# A minibinder against a BppU N-terminal domain-containing protein

An aspartate on one of the target's strands set the character of this site, pairing with both a lysine and an arginine of the binder, right beside a nonpolar patch. The target was a BppU N-terminal domain-containing protein from an Akkermansiaceae bacterium, and the binder was a helical minibinder of 70 residues.

Target sequence: MPIIRKVTDIAAAGTFFPLQGSQYEYLPFNALIEFAIVNRDATGTNDLKATVYSGSDVLQEQANVDVKATATAVYPDDFLLQDVAAAGERIGVQLDSVASANAICLTVVRITPL

Starting binder: HDAEYLSDEEVAERIREIKELRRALGFKNRYAVRSLARMLVYGRYNPGMGDFSLRLFQFLRRIYKRRASQ

The two are predicted to dock like this:
């Protein structure tokens, strides 16, 4: 079972795509896809938003990323967004930071073959 | 060989059905997609459970279409 784990270090306002260029950005097989997105912002001042894509569907749009003291994702409780997708479909996460404060965002994607 | 009771193409069609159900529900229930996917995997290797999973999808689609039209 492939697991994508990407840490994104955000020091300025901007847009980030943690899954871009990943081996599994385009699914090589039919799969269950489960997403966890966690903000380890120790300052608490960064306003980080996440948008989650599954193909042409937006599963979540511009939602606050929960702050968690540890940069870990606990299965299943932190994997709140789910979809199924066929081989060749694209998955994605877009992170938007509107504040200049530091954020360390953990993105974890579990890919279960079907 | 253990038989695969659903071809990859049939699995892809069931995936499309789960996506349609997710869209129709406007899913806030984060466990429903996971549960439907587990039934699909189980039905892939067990023909009785494949039929049950299809009937469950059709039943759920009818319920949610009815609620969406209210």
């Amino acid at each position: 079972m492939p697991i994508i784990r990407k840490v994104t270090d955000i020091a300025a306002a901007g847009t980030f795509f943690p899954l871009q260029g990943s081996q599994y950005e385009y699914l090589p097989f039919n799969a269950l896809i489960e997403f966890a997105i966690v903000n380890r912002d120790a300052t608490g001042t960064n306003d980080l938003k996440a948008t989650v894509y599954s193909g042409s569907d937006v599963l979540q749009e511009q939602a606050n990323v929960d702050v968690k003291a540890t940069a870990t994702a606990v299965y299943p409780d932190d994997f709140l967004l789910q979809d199924v997708a066929a081989a060749g479909e694209r998955i994605g996460v877009q992170l938007d930071s509107v504040a200049s404060a530091n954020a360390i965002c953990l993105t974890v994607v579990r890919i279960t073959p079907l | 060989h253990d038989a695969e009771y659903l071809s990859d193409e049939e699995v892809a069609e069931r995936i499309r059905e789960i996506k349609e159900l997710r869209r129709a529900l406007g899913f806030k229930n984060r466990y429903a997609v996971r549960s439907l996917a587990r039934m699909l995997v189980y039905g892939r290797y067990n023909p009785g459970m494949g039929d049950f999973s299809l009937r469950l999808f059709q039943f759920l689609r009818r319920i949610y279409k009815r609620r969406a039209s209210q």

That aspartate was D83. From helix 1, binder K19, R22 and R23 met the acidic group of target D57, D83 and E89, while binder I15 and I18 rested on target V84. Helix 2 lay across target L32, E34 and Q82.

No experiment stands behind these structures and binding outcomes; all are predictions. Each candidate was made by editing the incumbent, the best binder so far, and was compared with it.

## Helix 2 around target Q82

The first candidate changed R to H at position 34 and, according to the prediction, bound worse than the incumbent. Binder R34 had formed a salt bridge with target E34 and hydrogen bonds with target Y75, F79 and Q82. Histidine kept only the packing against Q82, probably because it is too short and too weakly charged to sustain that network.

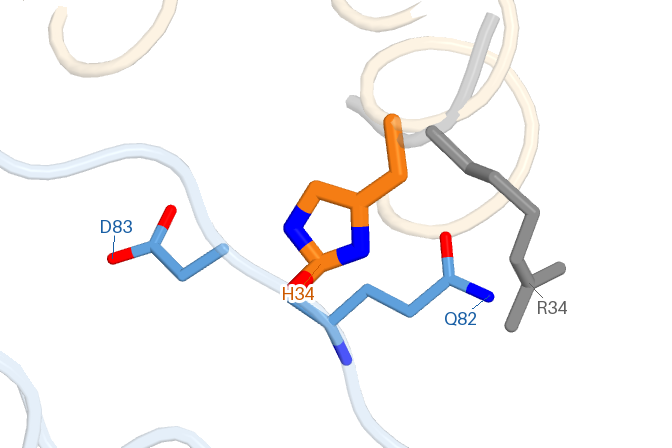
R to H at position 34 near target Q82 and D83, with the old side chain in gray laid onto the new pose, the new one in orange and target residues in blue. Here and below, any dashes link polar atoms that lie close in one sampled model; a bond that most other predictions lack is treated as absent in the text.

D to E at position 8 with V to K at position 33 was expected to lower affinity. Binder D8 had only grazed target N30, whereas binder V33 had sat against target Q82 and D83. The candidate could not be placed reliably on the target, so its contacts were unknown. Lysine may have fitted poorly despite the nearby acid, but neither edit was isolated.

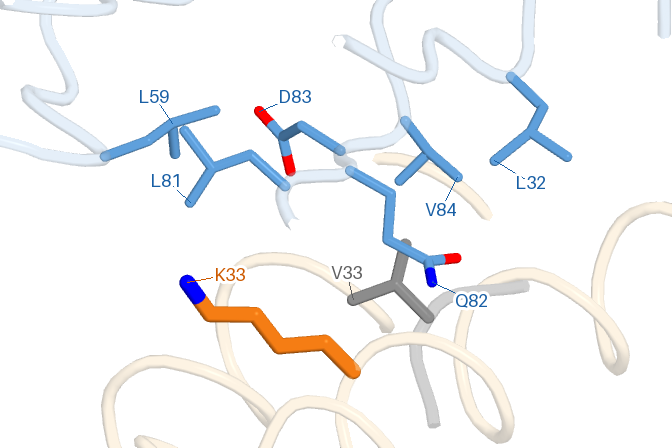
V to K at position 33, with target L32, L59, Q82, D83 and V84.

## The acidic patch and its surroundings

Predicted binding after V to T at position 11 and R to G at position 22 was far worse than the incumbent's. Binder V11 had touched target N30. Binder R22 had lain against target L59 and formed salt bridges with target D57 and D83. No dependable pose emerged, but glycine has no side chain to do that work.

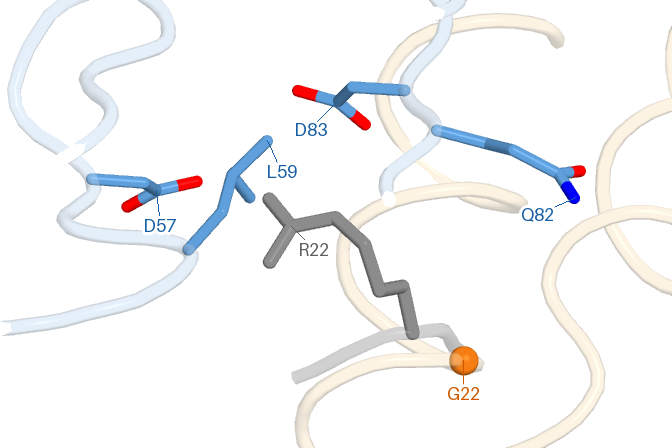
R to G at position 22, laid onto the earlier pose, with target D57, L59, Q82 and D83.

The candidate with E to R at position 17 and N to E at position 46 was predicted to bind far worse. Neither original residue had steadily touched the target, and the new placement was uncertain. The contacts did not explain this loss.

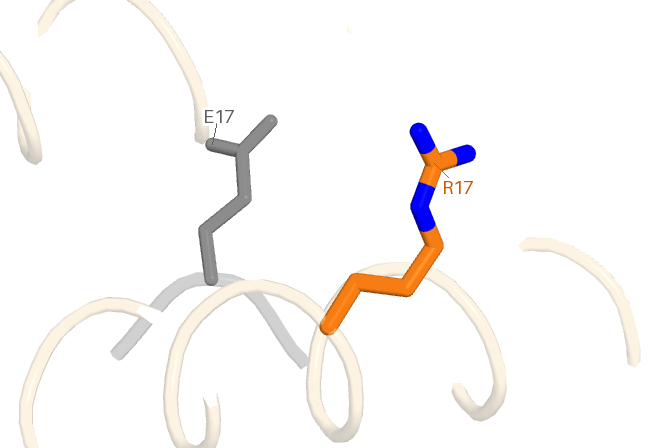
E to R at position 17, laid onto the earlier pose, with no target residue close enough to draw.

R to V at position 22, alone, was expected to lower affinity sharply. No trustworthy pose was found, but the single edit isolated the importance of binder R22. Valine offers a nonpolar surface without the reach or charge that target D57 and D83 apparently required.

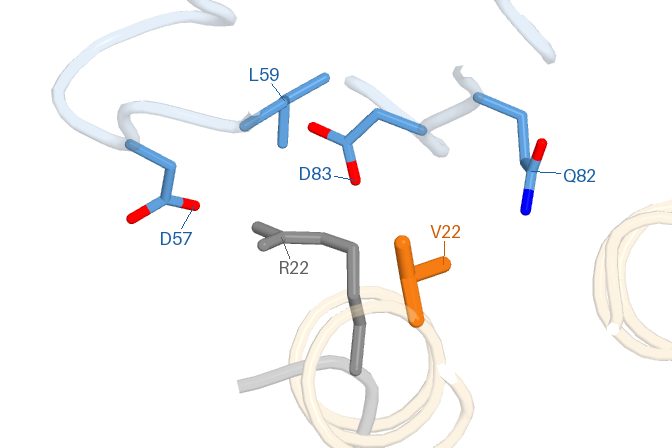
R to V at position 22, with target D57, L59, Q82 and D83.

Computed binding after V to Y at both positions 11 and 33 was far worse than the incumbent's. The valines had rested on target N30 and on target Q82 and D83, respectively. Bulky rings may have crowded the interface, although the complex was too uncertain to show this or to single out either edit.

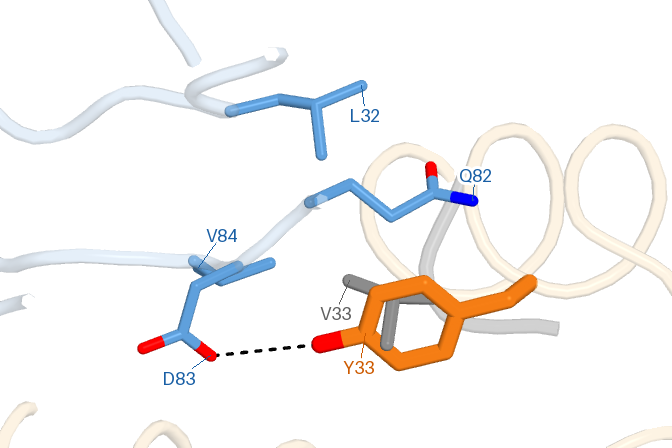
V to Y at position 33, with target L32, Q82, D83 and V84.

According to the prediction, the candidate with A to E at position 12 and K to I at position 19 bound far worse. Binder A12 had lightly brushed target N30 and A86. Binder K19 had paired with target D83 and E89 and hydrogen-bonded to target S54 and the V84 backbone. The new pose was unresolved, but removing a positive charge while adding a negative one plausibly suited this acidic surface badly.

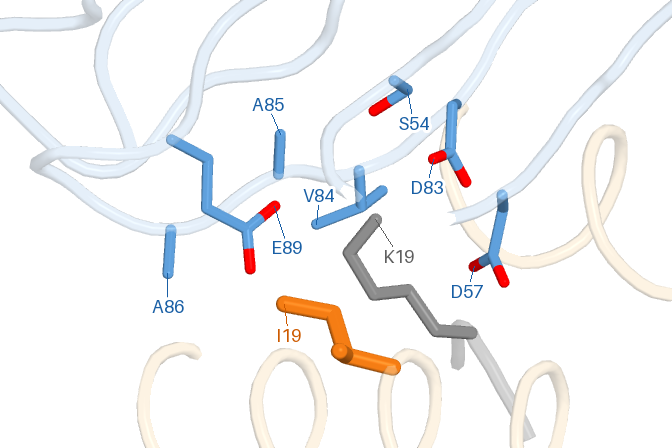
K to I at position 19, with target S54, D57, D83, V84 and E89.

V to F at position 33 with A to K at position 37 was expected to reduce affinity. Binder V33 had contacted target Q82 and D83, and binder A37 had nestled against target L32. Both replacements were larger, and lysine brought charge to a nonpolar contact. Either could have been responsible, and no reliable pose distinguished them.

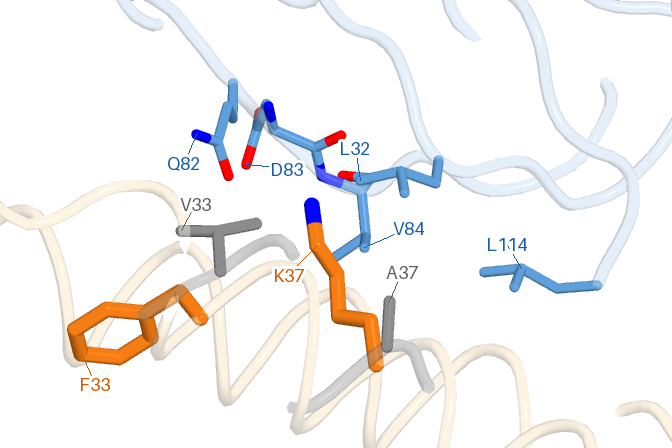
V to F at position 33 and A to K at position 37, laid onto the earlier pose, with target L32, Q82, D83, V84 and L114.

Modelled binding after R to Q at position 22 and V to L at position 33 was far worse, with no settled pose. Glutamine can donate hydrogen bonds but cannot replace the salt bridges to target D57 and D83. The leucine may have contributed, yet the losses with glycine, valine and glutamine were all consistent with a need for a long, positive side chain at position 22. The starting binder remained the incumbent.

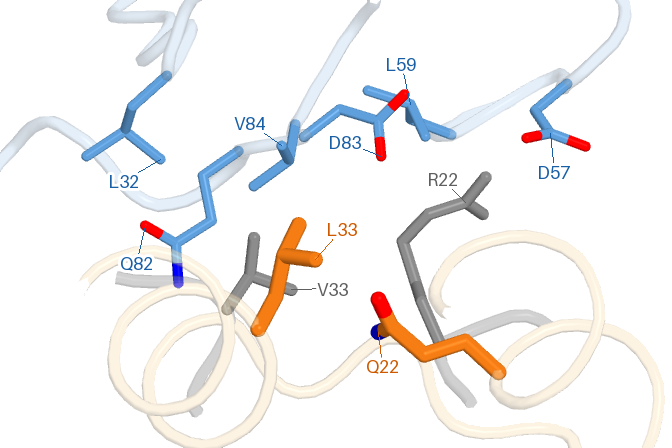
R to Q at position 22 and V to L at position 33, with target L32, D57, L59, Q82 and D83.

## The periphery and the pocket at target E34

The candidate with Y to R at position 45 was predicted to bind far better, and became the incumbent. Neither side chain held a steady target contact, and binder V41 lost its packing against target L114. Extra positive charge might have complemented the acidic target at a distance, but direct contacts offered no explanation.

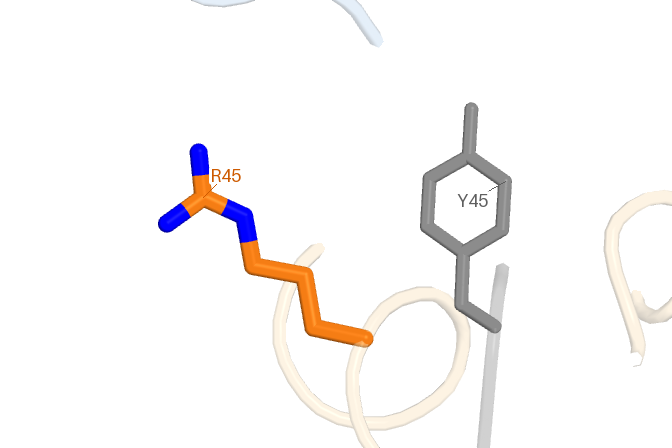
Y to R at position 45, with the old binder laid onto the new pose and no target residue close enough to draw.

R to Y at position 34 was expected to lower affinity greatly. In this incumbent, binder R34 had paired with target E34 and hydrogen-bonded to target F79 and Q82. The candidate had no dependable placement. Both histidine and tyrosine had now fared worse here, suggesting that a ring could not stand in for a flexible, charged side chain.

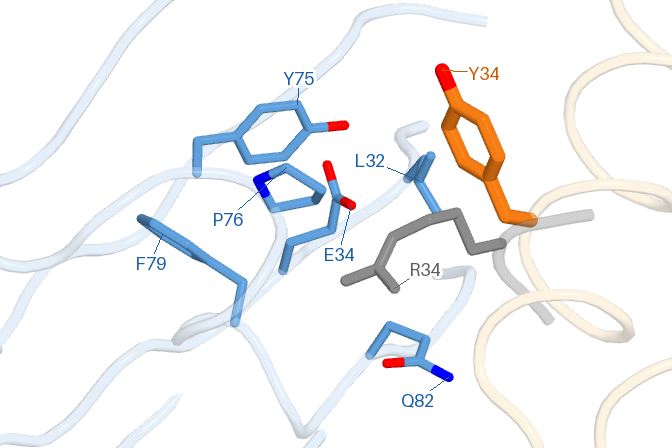
R to Y at position 34, with target L32, E34, Y75, F79 and Q82.

Predicted binding after A to D at position 3 and Y to R at position 5 was better than the incumbent's, and both edits were carried forward with R45. Neither loop position steadily touched the target before or after. Elsewhere, binder V11 gained packing against target L114, and binder R34 regained its hydrogen bond to target Y75. The benefit seemed indirect and could not be assigned to either edit.

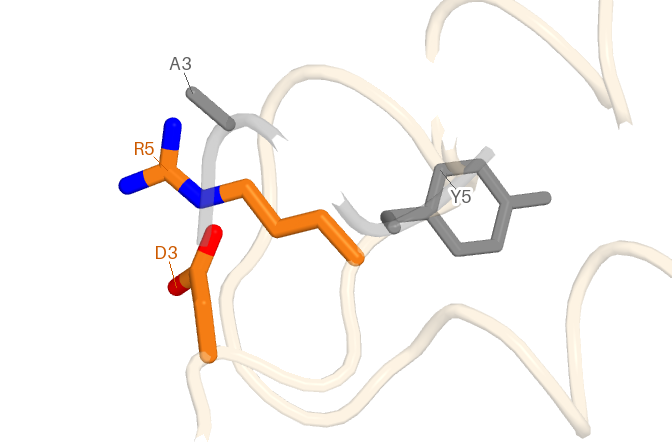
A to D at position 3 and Y to R at position 5, with the old binder laid onto the new pose and no target residue close enough to draw.

## Helix 1 over target V84

According to the prediction, the candidate with I to V at position 18 and K to R at position 65 bound far worse. Valine still touched target V84, as isoleucine had, and position 65 made no steady contact in either form. Binder R38 lost a hydrogen bond to target Y75, while new contacts appeared with target N30, S54 and L114. A smaller side chain may have covered V84 less well, but the contacts hardly accounted for so large a loss.

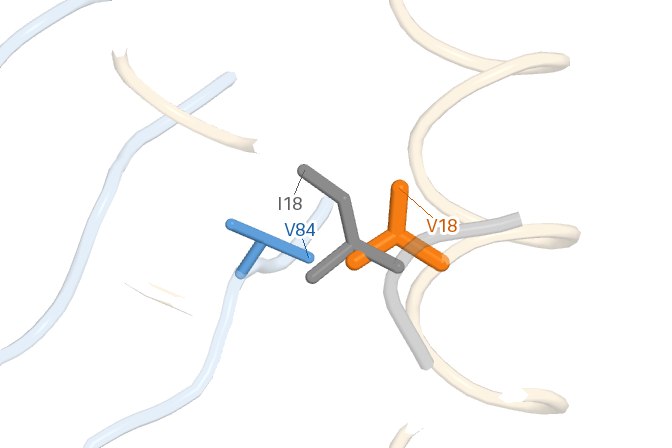
I to V at position 18, with target V84.

I to V at position 18, now with Y to F at position 31, was expected to lower affinity steeply. Binder Y31 had only skimmed target D77 and Q82, and the new pose was uncertain. The shared edit cast suspicion on trimming I18, although it was never tested alone.

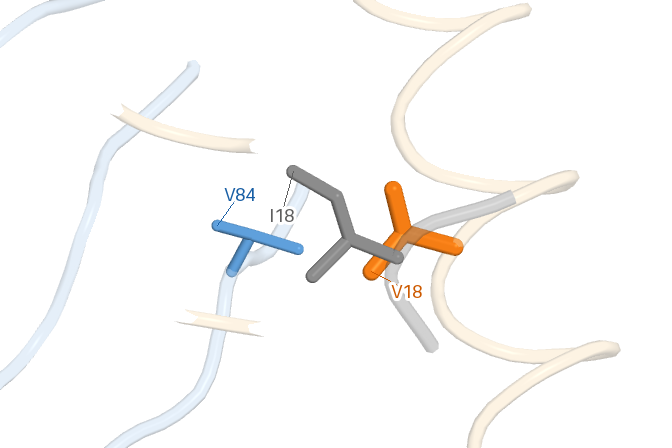
I to V at position 18 in this candidate, beside target V84.

## Helix 2 near target Y75 and L114

Computed binding after R to H at position 44 was worse than the incumbent's. Histidine kept arginine's packing against target L114 and added a hydrogen bond to its backbone. Binder V41 and R45 also gained contacts, with target L114 and P113 respectively. The added contacts left the decline unexplained, though the lost positive charge may have mattered.

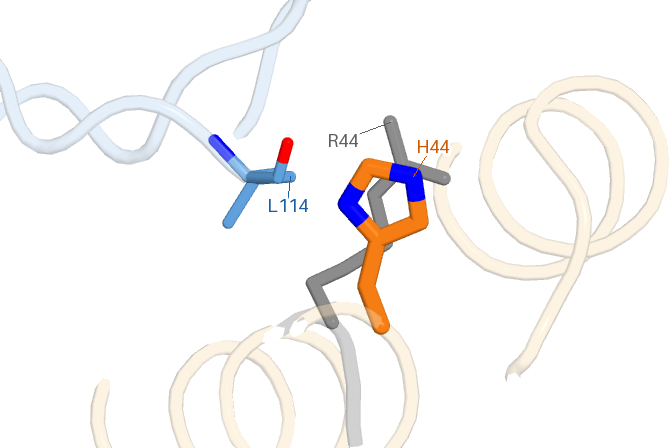
R to H at position 44, with target L114.

The candidate with R to M at position 38 was predicted to bind about as well as the incumbent, and was not adopted. Methionine gave up the hydrogen bond to target Y75 and made no steady contact in return, so that bond appeared dispensable.

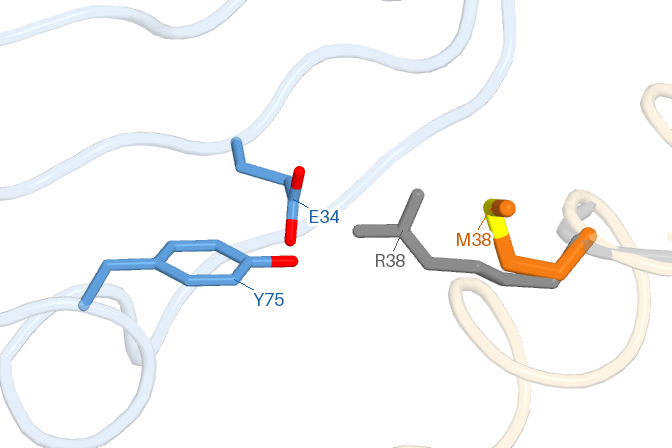
R to M at position 38, with target E34 and Y75.

Y to G at position 31 with V to R at position 41 was expected to leave affinity roughly intact. Position 31 stayed marginal. Where valine had grazed the target, binder R41 leaned on target T112 and hydrogen-bonded to the P113 backbone. Binder A37 reached target L114, but binder R30 lost its backbone hydrogen bond to target Q82. Gains and losses may have cancelled, and the incumbent stood.

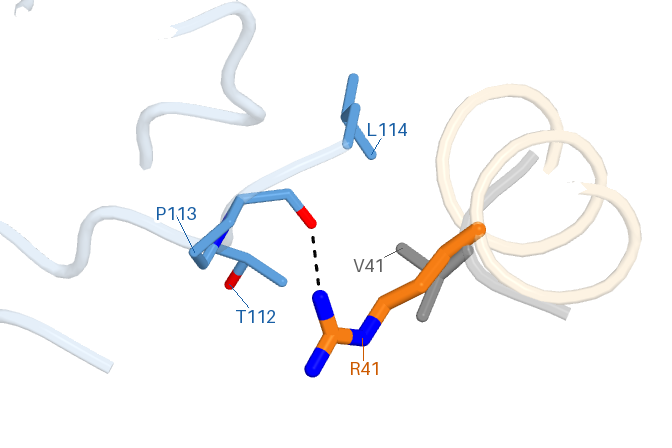
V to R at position 41, with target T112, P113 and L114.

Predicted binding after R to M at position 38 and V to R at position 41 was on par with the incumbent's, and neither edit was kept. Binder R41 again engaged target T112 and P113, while binder M38 lacked the bond to target Y75. Binder R34 lost its hydrogen bonds to target F79 and Q82 but kept its salt bridge, hinting that the charge pairing mattered more.

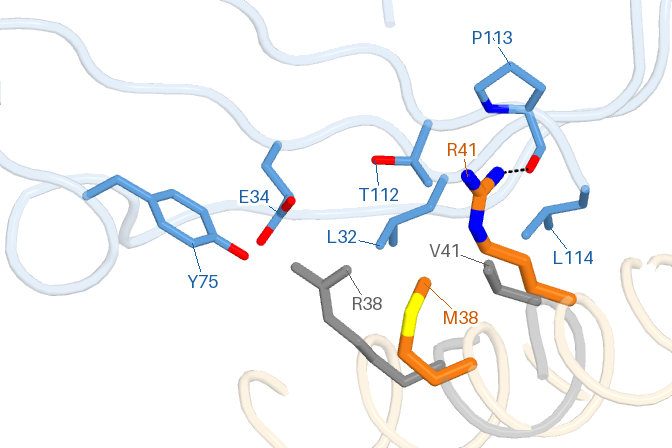
R to M at position 38 and V to R at position 41, with target L32, Y75, T112, P113 and L114.

## The interface as a whole

The best design carried A to D at position 3, Y to R at position 5 and Y to R at position 45. It was predicted to bind far better than the start, with a confidently modelled interface.

Final binder: HDDERLSDEEVAERIREIKELRRALGFKNRYAVRSLARMLVYGRRNPGMGDFSLRLFQFLRRIYKRRASQ

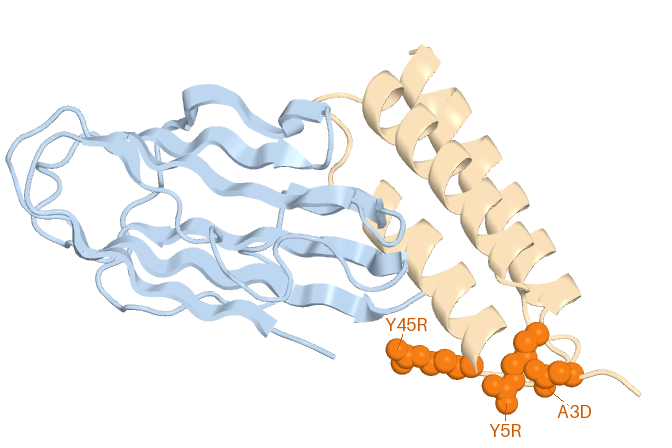
The final complex, with the target in pale blue, the binder in pale orange and side chains that differ from the start as orange spheres.

The predictions favored long, positive side chains facing the target's acids: binder R22 at target D57 and D83, binder R34 at target E34 and, on less direct evidence, binder K19 at target D83 and E89. Between these, they favored keeping the binder's nonpolar fit, with isoleucine at position 18 and compact residues at 33 and 37, although those positions were only edited in pairs.

Binder positions 38 and 41 tolerated change, and the predicted gains came from positions without steady target contact. The predictions argued against removing the central positive charges, crowding the close-packed positions, or judging an edit by added contacts alone.